# Editing a minibinder against the toxin DarT

The surface this binder covers is a patchwork: a loop near the target's N terminus, some strands bearing a tryptophan and polar side chains, and charged residues on neighboring helices. The target is DarT from Tistrella, a DNA ADP-ribosyl transferase and the toxin of a type II toxin-antitoxin system.

Target sequence: MTNRDGLPLKPEDGWIFRIMHVSNVGAVLDRGVLCRNGADEDSGYTAIGSLDLIDHRWHHPVPCPPGGELGDYVPFYFTPHSPMFYSIHTGKGVQKQANADIVILVTQLRRVIDHQCRVLFTDRAAHLEAAQYYDDLNHLVDLPWEAFRTRNFRKDPENPDHFERYRAEALVHRQLPVDALRAIACYTEEVESRVKRQVDDRGLRLQVILRPEWYFS

Starting binder, 65 residues: NELTEDEEDNLKEALDDLILKLMGKGKYAEFEKKVEKAFEENPDFSRSQKLMMAYNIAVEILKAS

Predicted starting complex, target first:
């Protein structure tokens, strides 16, 4: 019942998505989206309700420039329907979160680059030894766009790598400024109105949209 | 005639803003269907012409609220 329509998930558009607890909206609007290590260094920032605490990969090294570790990057997925979001929705292995408590940050890789961010992306989960890292958008065609469009992340015995390729990531180095975001998607009208008010109170032109079909039901 | 590369980039940016609005109003499926039909009817259109056509379709759908 939540399926109204969706974005065309295509390599030429480069749409990317990140879930976030709604309590962090104010911080994001004021400071941008900080990577895990950047947030830990900010003495005025609280991680309570932060979904970054679920990500146990943060010390994993990044094998190409600008280097560092995964905690130095803000990860995005190429689909709003990620296995991480599914785990949070079901409470499998992590604390369950209600859909109304989660917002979805939306942008495009070209916009991120145009706002002078360093960005990498991977052809599968970024911590895997086999993961190929790219810094050239011409390689976006190599991602499994049909799997993203169909929400197909089931394991496939004939293609055992399928599940990990669905977990392809875009990695923004250190911080994404608020001007590089395109939208915040919300589950309910009440959350949409509250987030819209926070955006408007700051004089920002960030769109706030209602997209229950991007959530698991 | 043809748009410059900068003009195409600006139009694509504006179109993506309208696409977000269409999704927020539950109108993206209507937009996609109309664009697919328009491109099928005009297979020789350039990238500039296709962008302009898609933009105009998005505007018309949003105006018809």
């Amino acid at each position: 019942m939540t399926n109204r329509d969706g974005l065309p998930l295509k390599p030429e558009d480069g749409w990317i998505f990140r879930i976030m607890h709604v309590s962090n909206v104010g911080a994001v609007l004021d400071r941008g989206v900080l990577c895990r290590n950047g947030a830990d260094e900010d003495s005025g920032y609280t991680a309570i309700g932060s979904l970054d605490l679920i990500d146990h990969r943060w010390h994993h090294p990044v094998p190409c420039p600008p280097g560092g570790e995964l905690g130095d990057y803000v990860p995005f997925y190429f689909t709003p329907h990620s296995p991480m979001f599914y785990s949070i929705h079901t409470g499998k292995g992590v604390q369950k979160q209600a859909n109304a408590d989660i917002v979805i940050l939306v942008t495009q890789l070209r916009r991120v680059i145009d706002h002078q961010c360093r960005v990498l992306f991977t052809d599968r989960a970024a911590h895997l030894e086999a993961a190929q890292y790219y810094d050239d958008l011409n390689h976006l065609v190599d991602l499994p766009w049909e799997a993203f469009r169909t929400r197909n992340f089931r394991k496939d015995p004939e293609n055992p790598d399928h599940f990990e390729r669905y977990r392809a990531e875009a990695l923004v180095h250190r911080q994404l400024p608020v001007d590089a975001l395109r939208a915040i998607a919300c589950y309910t009208e009440e959350v949409e109105s509250r987030v819209k008010r926070q955006v408007d109170d700051r004089g920002l032109r960030l769109q706030v949209i209602l997209r229950p079909e991007w959530y698991f039901s | 005639n043809e748009l410059t590369e900068d003009e195409e980039d600006n139009l694509k940016e504006a179109l993506d803003d309208l696409i977000l609005k269409l999704m927020g109003k539950g109108k993206y499926a209507e937009f996609e269907k109309k664009v697919e039909k328009a491109f099928e009817e005009n297979p020789d259109f350039s990238r500039s012409q296709k962008l302009m056509m898609a933009y105009n379709i998005a505007v018309e759908i949003l105006k018809a609220s």

Every structure and outcome here was computed from a model of the interface, and none was measured.

At the start, the binder's first helix made most of the contacts. Its K12 paired with target D13, its E13 and D17 paired with target R182, and its D16 and L20 lay against target W15. On the second helix, Y28 and A29 met the target's N-terminal loop. Each mutant was built from the best design so far and compared with it.

## F31Y

F31Y, which added a hydroxyl to a ring on the second helix, was predicted to be helpful. Neither ring kept a steady contact with the target, so the effect was probably indirect. Elsewhere, binder M23 reached target W15 and binder E32 hydrogen bonded to target N3, while binder A29 lost its backbone bond to target D5. The edit was kept.

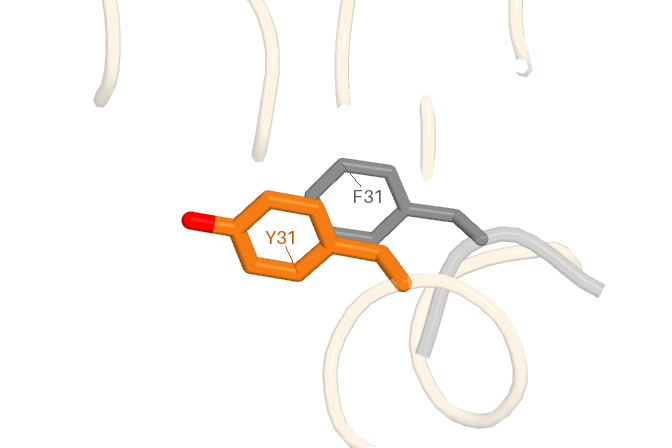
F31Y, with the old side chain gray and the new one orange; target residues, blue in close-ups, are too distant to appear here. The close-ups each come from a single predicted structure, whose polar contacts are dashed; the text counts only contacts that most of the models share.

## D16G and L20S

Together, D16G and L20S made the design far less likely to bind, by the model. D16 had touched target W15 and hydrogen bonded to target Q108, while L20 had rested against target W15, R182, A183 and Q207. The mutant could not be placed reliably, plausibly because glycine and serine left too little to cover this patch. Both edits were dropped.

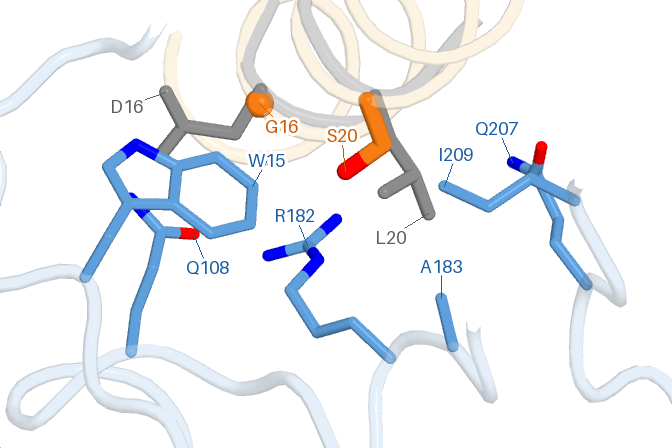
D16G and L20S, overlaid on the earlier pose, with target W15, Q108, R182 and Q207.

## Y28T

The modelled interface deteriorated sharply with Y28T. The tyrosine had spanned G6, L7 and P8 of the target loop, whereas threonine reached only G6. The binder shifted, losing the M23 and E32 contacts gained with F31Y. A short, branched side chain apparently could not replace the broad ring, and tyrosine stayed.

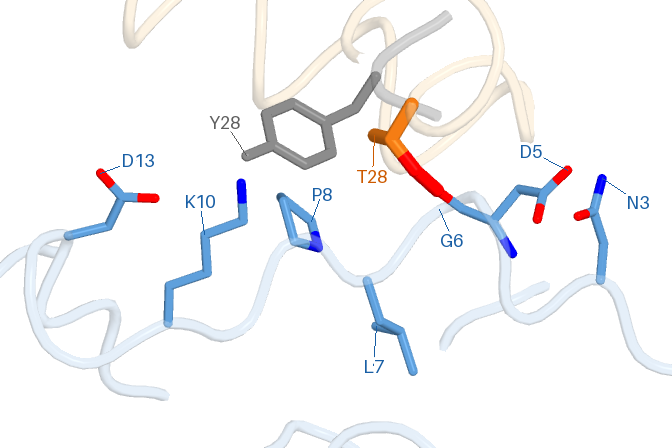
Y28T beside target G6, L7 and P8.

## K21R and Y28E

The pair K21R and Y28E was predicted to destabilize the complex. On the first helix, K21 had only grazed target Q207, and R21 made a backbone hydrogen bond to it. E28 traded the tyrosine's loop packing for a salt bridge with target R211. As the binder moved, its M23 left target P8, W15 and R211 for G6 and L7. The new contacts seemingly did not repay those lost, and neither edit was kept.

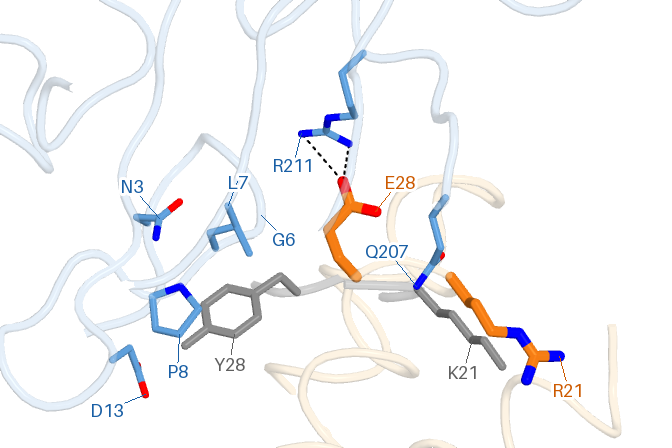
K21R and Y28E with target G6, L7, P8, Q207 and R211.

## I19L

I19L, on the first helix, was predicted to be very harmful. Isoleucine had leaned on target W15, and with leucine the model found no convincing placement. The two residues are isomers, so the position of the branch may matter here, though the contacts do not explain so large an effect. Isoleucine remained.

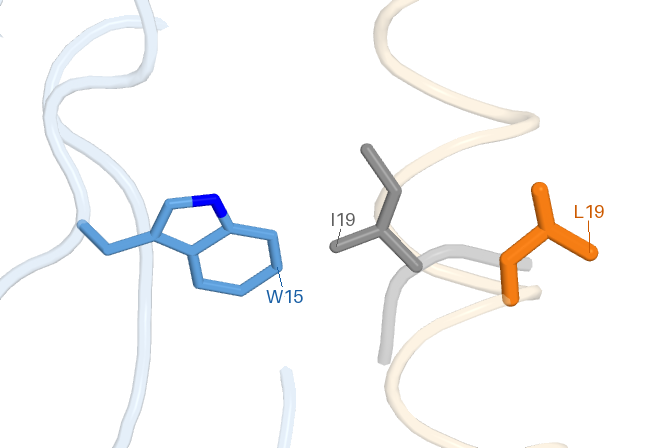
I19L, overlaid on the earlier pose, next to target W15.

## D16F and K21D

With D16F and K21D, binding became much less likely in the model. D16 had hydrogen bonded to target Q108 and K21 had brushed target Q207, but the mutant's position was uncertain. Phenylalanine is bulky and its ring cannot make that bond, although the charge reversal at binder position 21 may share the blame. The pair was discarded.

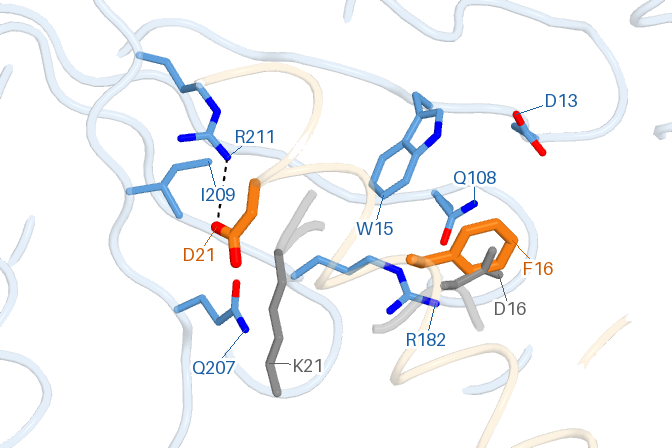
D16F and K21D with target W15, Q108, R182 and Q207.

## K12R and D16E

K12R with D16E was predicted to destabilize the complex greatly. K12 had formed a salt bridge with target D13, whereas R12 sat near the positive target R110. E16 kept the bond to target Q108 and paired with target R182, but left target W15 and approached the negative target D13. Binder E13 also came near target D114. Both edits preserved charge, yet the longer side chains appear to have put it in less favorable places. Neither was retained.

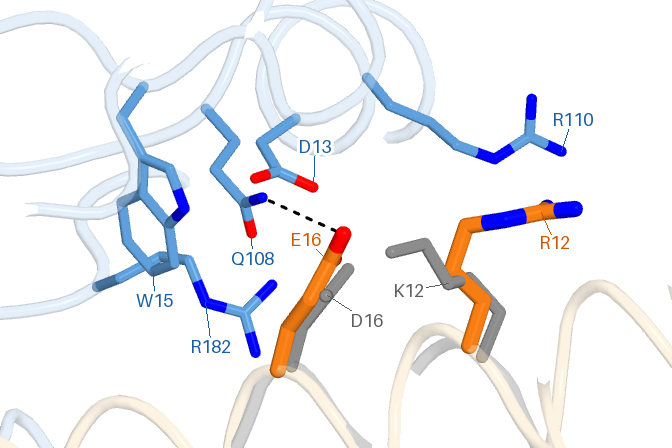
K12R and D16E among target D13, W15, Q108, R110 and R182.

## D17E and M23L

Combining D17E and M23L on the first helix made the modelled interface deteriorate severely. D17 had paired with target R182, and M23 had nestled against target P8, W15 and W214, with a backbone bond to target R211. No dependable pose emerged for the mutant. Branched leucine may fit worse than flexible methionine, or glutamate may overreach its partner. Both edits were set aside.

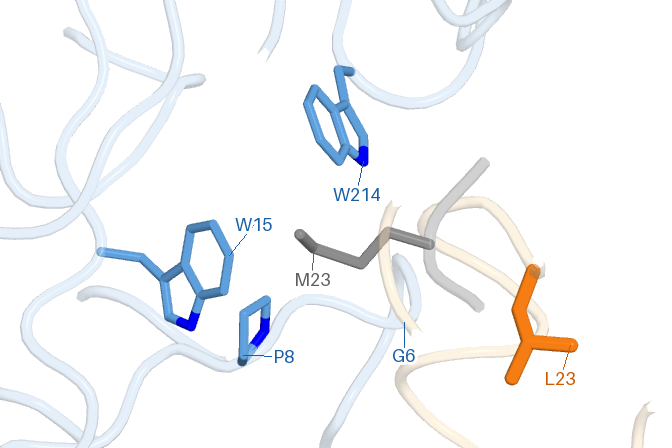
M23L, overlaid on the earlier pose, with target G6, P8, W15 and W214.

## D9S and A29S

With D9S and A29S, the design was more likely to bind, by the model. Position 9, on the first helix, had no lasting target contact before or after. A29 had only skimmed the target loop, while S29 hydrogen bonded to target D5 and the backbone of target G6. Binder Y28 gained a backbone bond to target D5, though the M23 and E32 contacts gained with F31Y disappeared. A small hydroxyl beside the loop is an appealing explanation, but neither edit was tested alone. Both were carried forward.

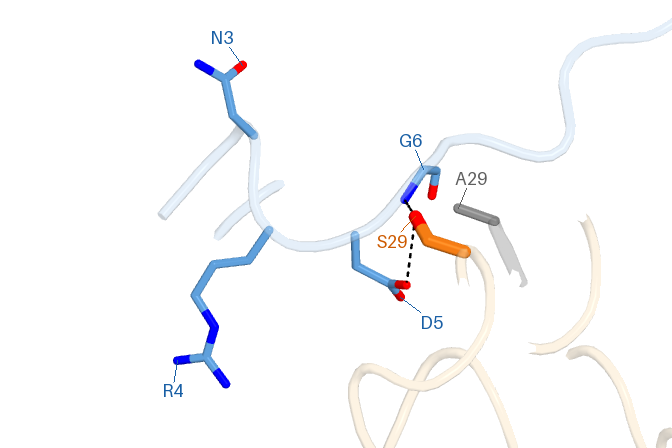
A29S beside target N3, R4, D5 and G6.

## Y28S and E32D

Y28S and E32D, both on the second helix, were predicted to be highly harmful together. Y28 had covered target G6, L7 and P8, while E32 had made only glancing contact with target K10. The mutant had no trustworthy pose. Losing the ring seems the likelier cause, given Y28T, and the pair was dropped.

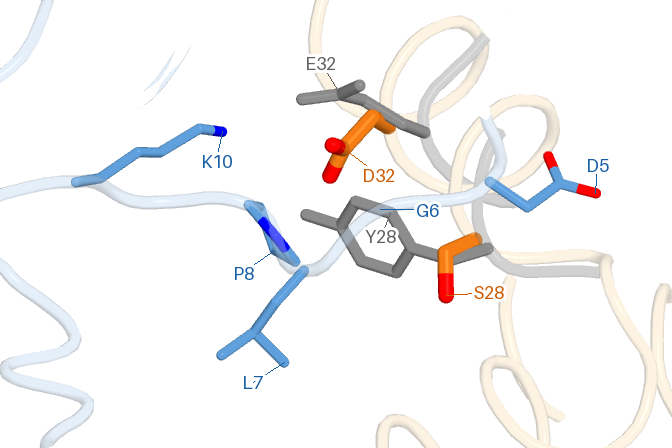
Y28S and E32D with target G6, L7, P8 and K10.

## Y28L and E32D

Pairing Y28L with E32D left the design far less likely to bind, by the model. Again the binder could not be placed with confidence. Leucine is hydrophobic but lacks the flat face that tyrosine offered the target loop, which may explain the result, although E32D could also have contributed. Neither edit was kept.

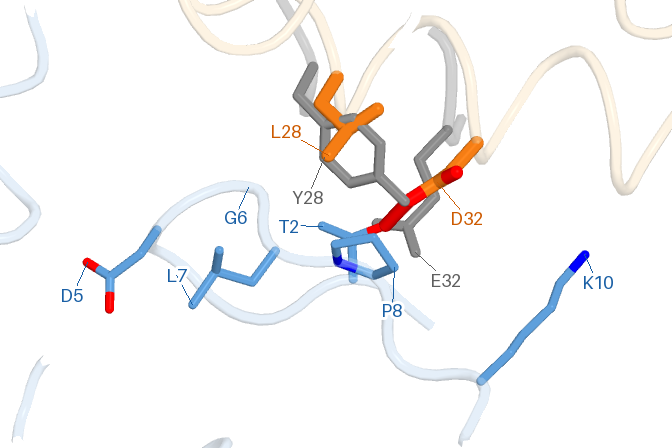
Y28L and E32D near target D5, G6, L7, P8 and K10.

## D16G

On its own, D16G was predicted to be harmful. In the best design so far, D16 touched target W15, hydrogen bonded to target Q108 and formed a salt bridge with target R182. Glycine scarcely reached them, and binder K12 lost its bridge to target D13, though binder I19 gained contact with target W15. Aspartate stayed. The setback was smaller than when D16G came with L20S, suggesting that serine had added damage, although the parent designs differed.

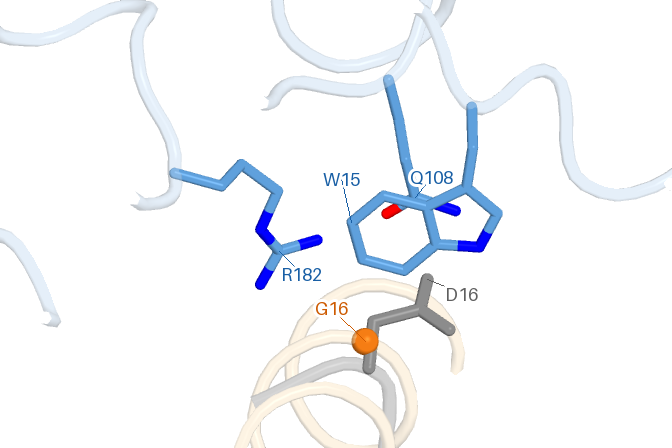
D16G with target W15, Q108 and R182.

## Y28V

Y28V was predicted to destabilize the complex strongly. Valine still touched target G6 and P8, but lost target L7 and the backbone bond to target D5. Neighboring binder S29 also lost its bond to target G6, so the ring may help seat this whole stretch of helix. The edit was rejected.

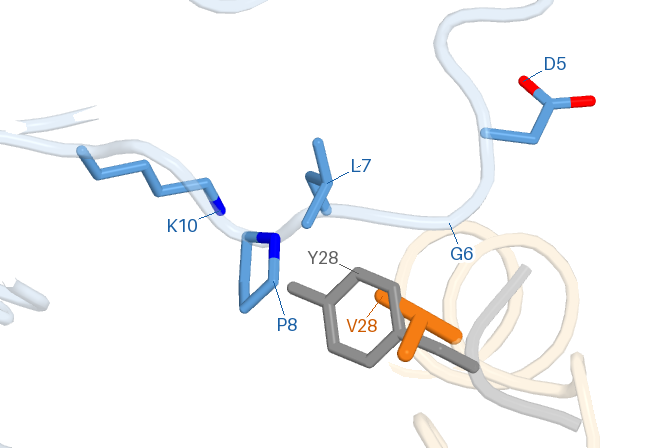
Y28V against target D5, G6, L7 and P8.

## D17N and Y28N

A steep deterioration of the modelled interface followed D17N and Y28N. Neutral N17 made a hydrogen bond to target R182 in place of a salt bridge, and N28 retained only target G6 from the tyrosine's contacts. Binder E13, M23 and S29 lost contacts too. Either the missing charge or the missing ring could account for this, and both edits were dropped.

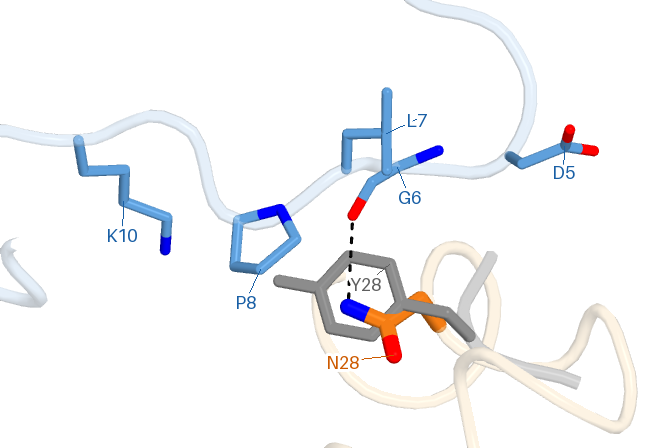
Y28N beside target D5, G6, L7 and P8.

## L20V and N56K

The modelled interface improved with L20V and N56K. V20 gave up target A183 but held target W15, R182 and Q207. Binder I19 and M23 now reached target W15, while binder D16 moved its packing from that ring to target R182. Position 56, on the third helix, had no steady target contact in either form. The smaller valine may have let its neighbors settle closer, but its effect cannot be separated from that of N56K. Both were kept.

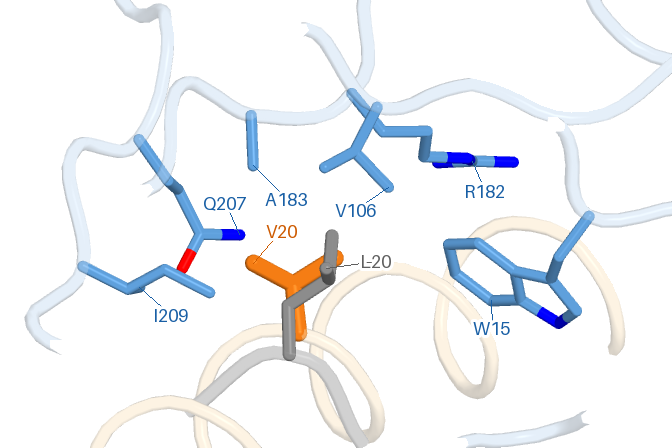
L20V among target W15, R182, A183 and Q207.

## The design with D9S, L20V, A29S, F31Y and N56K

The best design overall carried these five edits. It had a confidently predicted interface and was far more likely to bind than the start, by the model.

Final sequence: NELTEDEESNLKEALDDLIVKLMGKGKYSEYEKKVEKAFEENPDFSRSQKLMMAYKIAVEILKAS

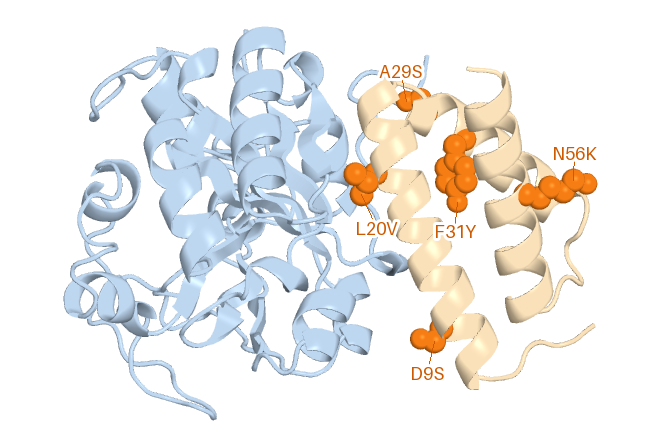
The final complex, with the target pale blue, the binder pale orange and the side chains changed from the start as orange spheres.

## What DarT wants from a binder

The predictions favor a hydrophobic cluster around target W15, supplied by binder I19, V20 and M23, with the methionine also reaching target P8 and W214. They favor matched charges beside it: binder K12 for target D13, binder E13 for target R111 and R182, and short aspartates at binder positions 16 and 17 for target R182, with D16 also bonding to target Q108.

Against the target's N-terminal loop, they favor tyrosine at binder position 28. Every mutant that replaced it fared worse, though no other aromatic residue was tried. Polar neighbors completed this patch in the final model, where binder S29 and E32 bonded to target N3, and binder Y28 and E32 to target K10.

The predictions argue against shrinking the ring at binder position 28, removing the side chain at 16 or bringing like charges together. They also advise caution with conservative swaps along the first helix, where shape and reach appeared to matter even when charge or hydrophobicity was preserved.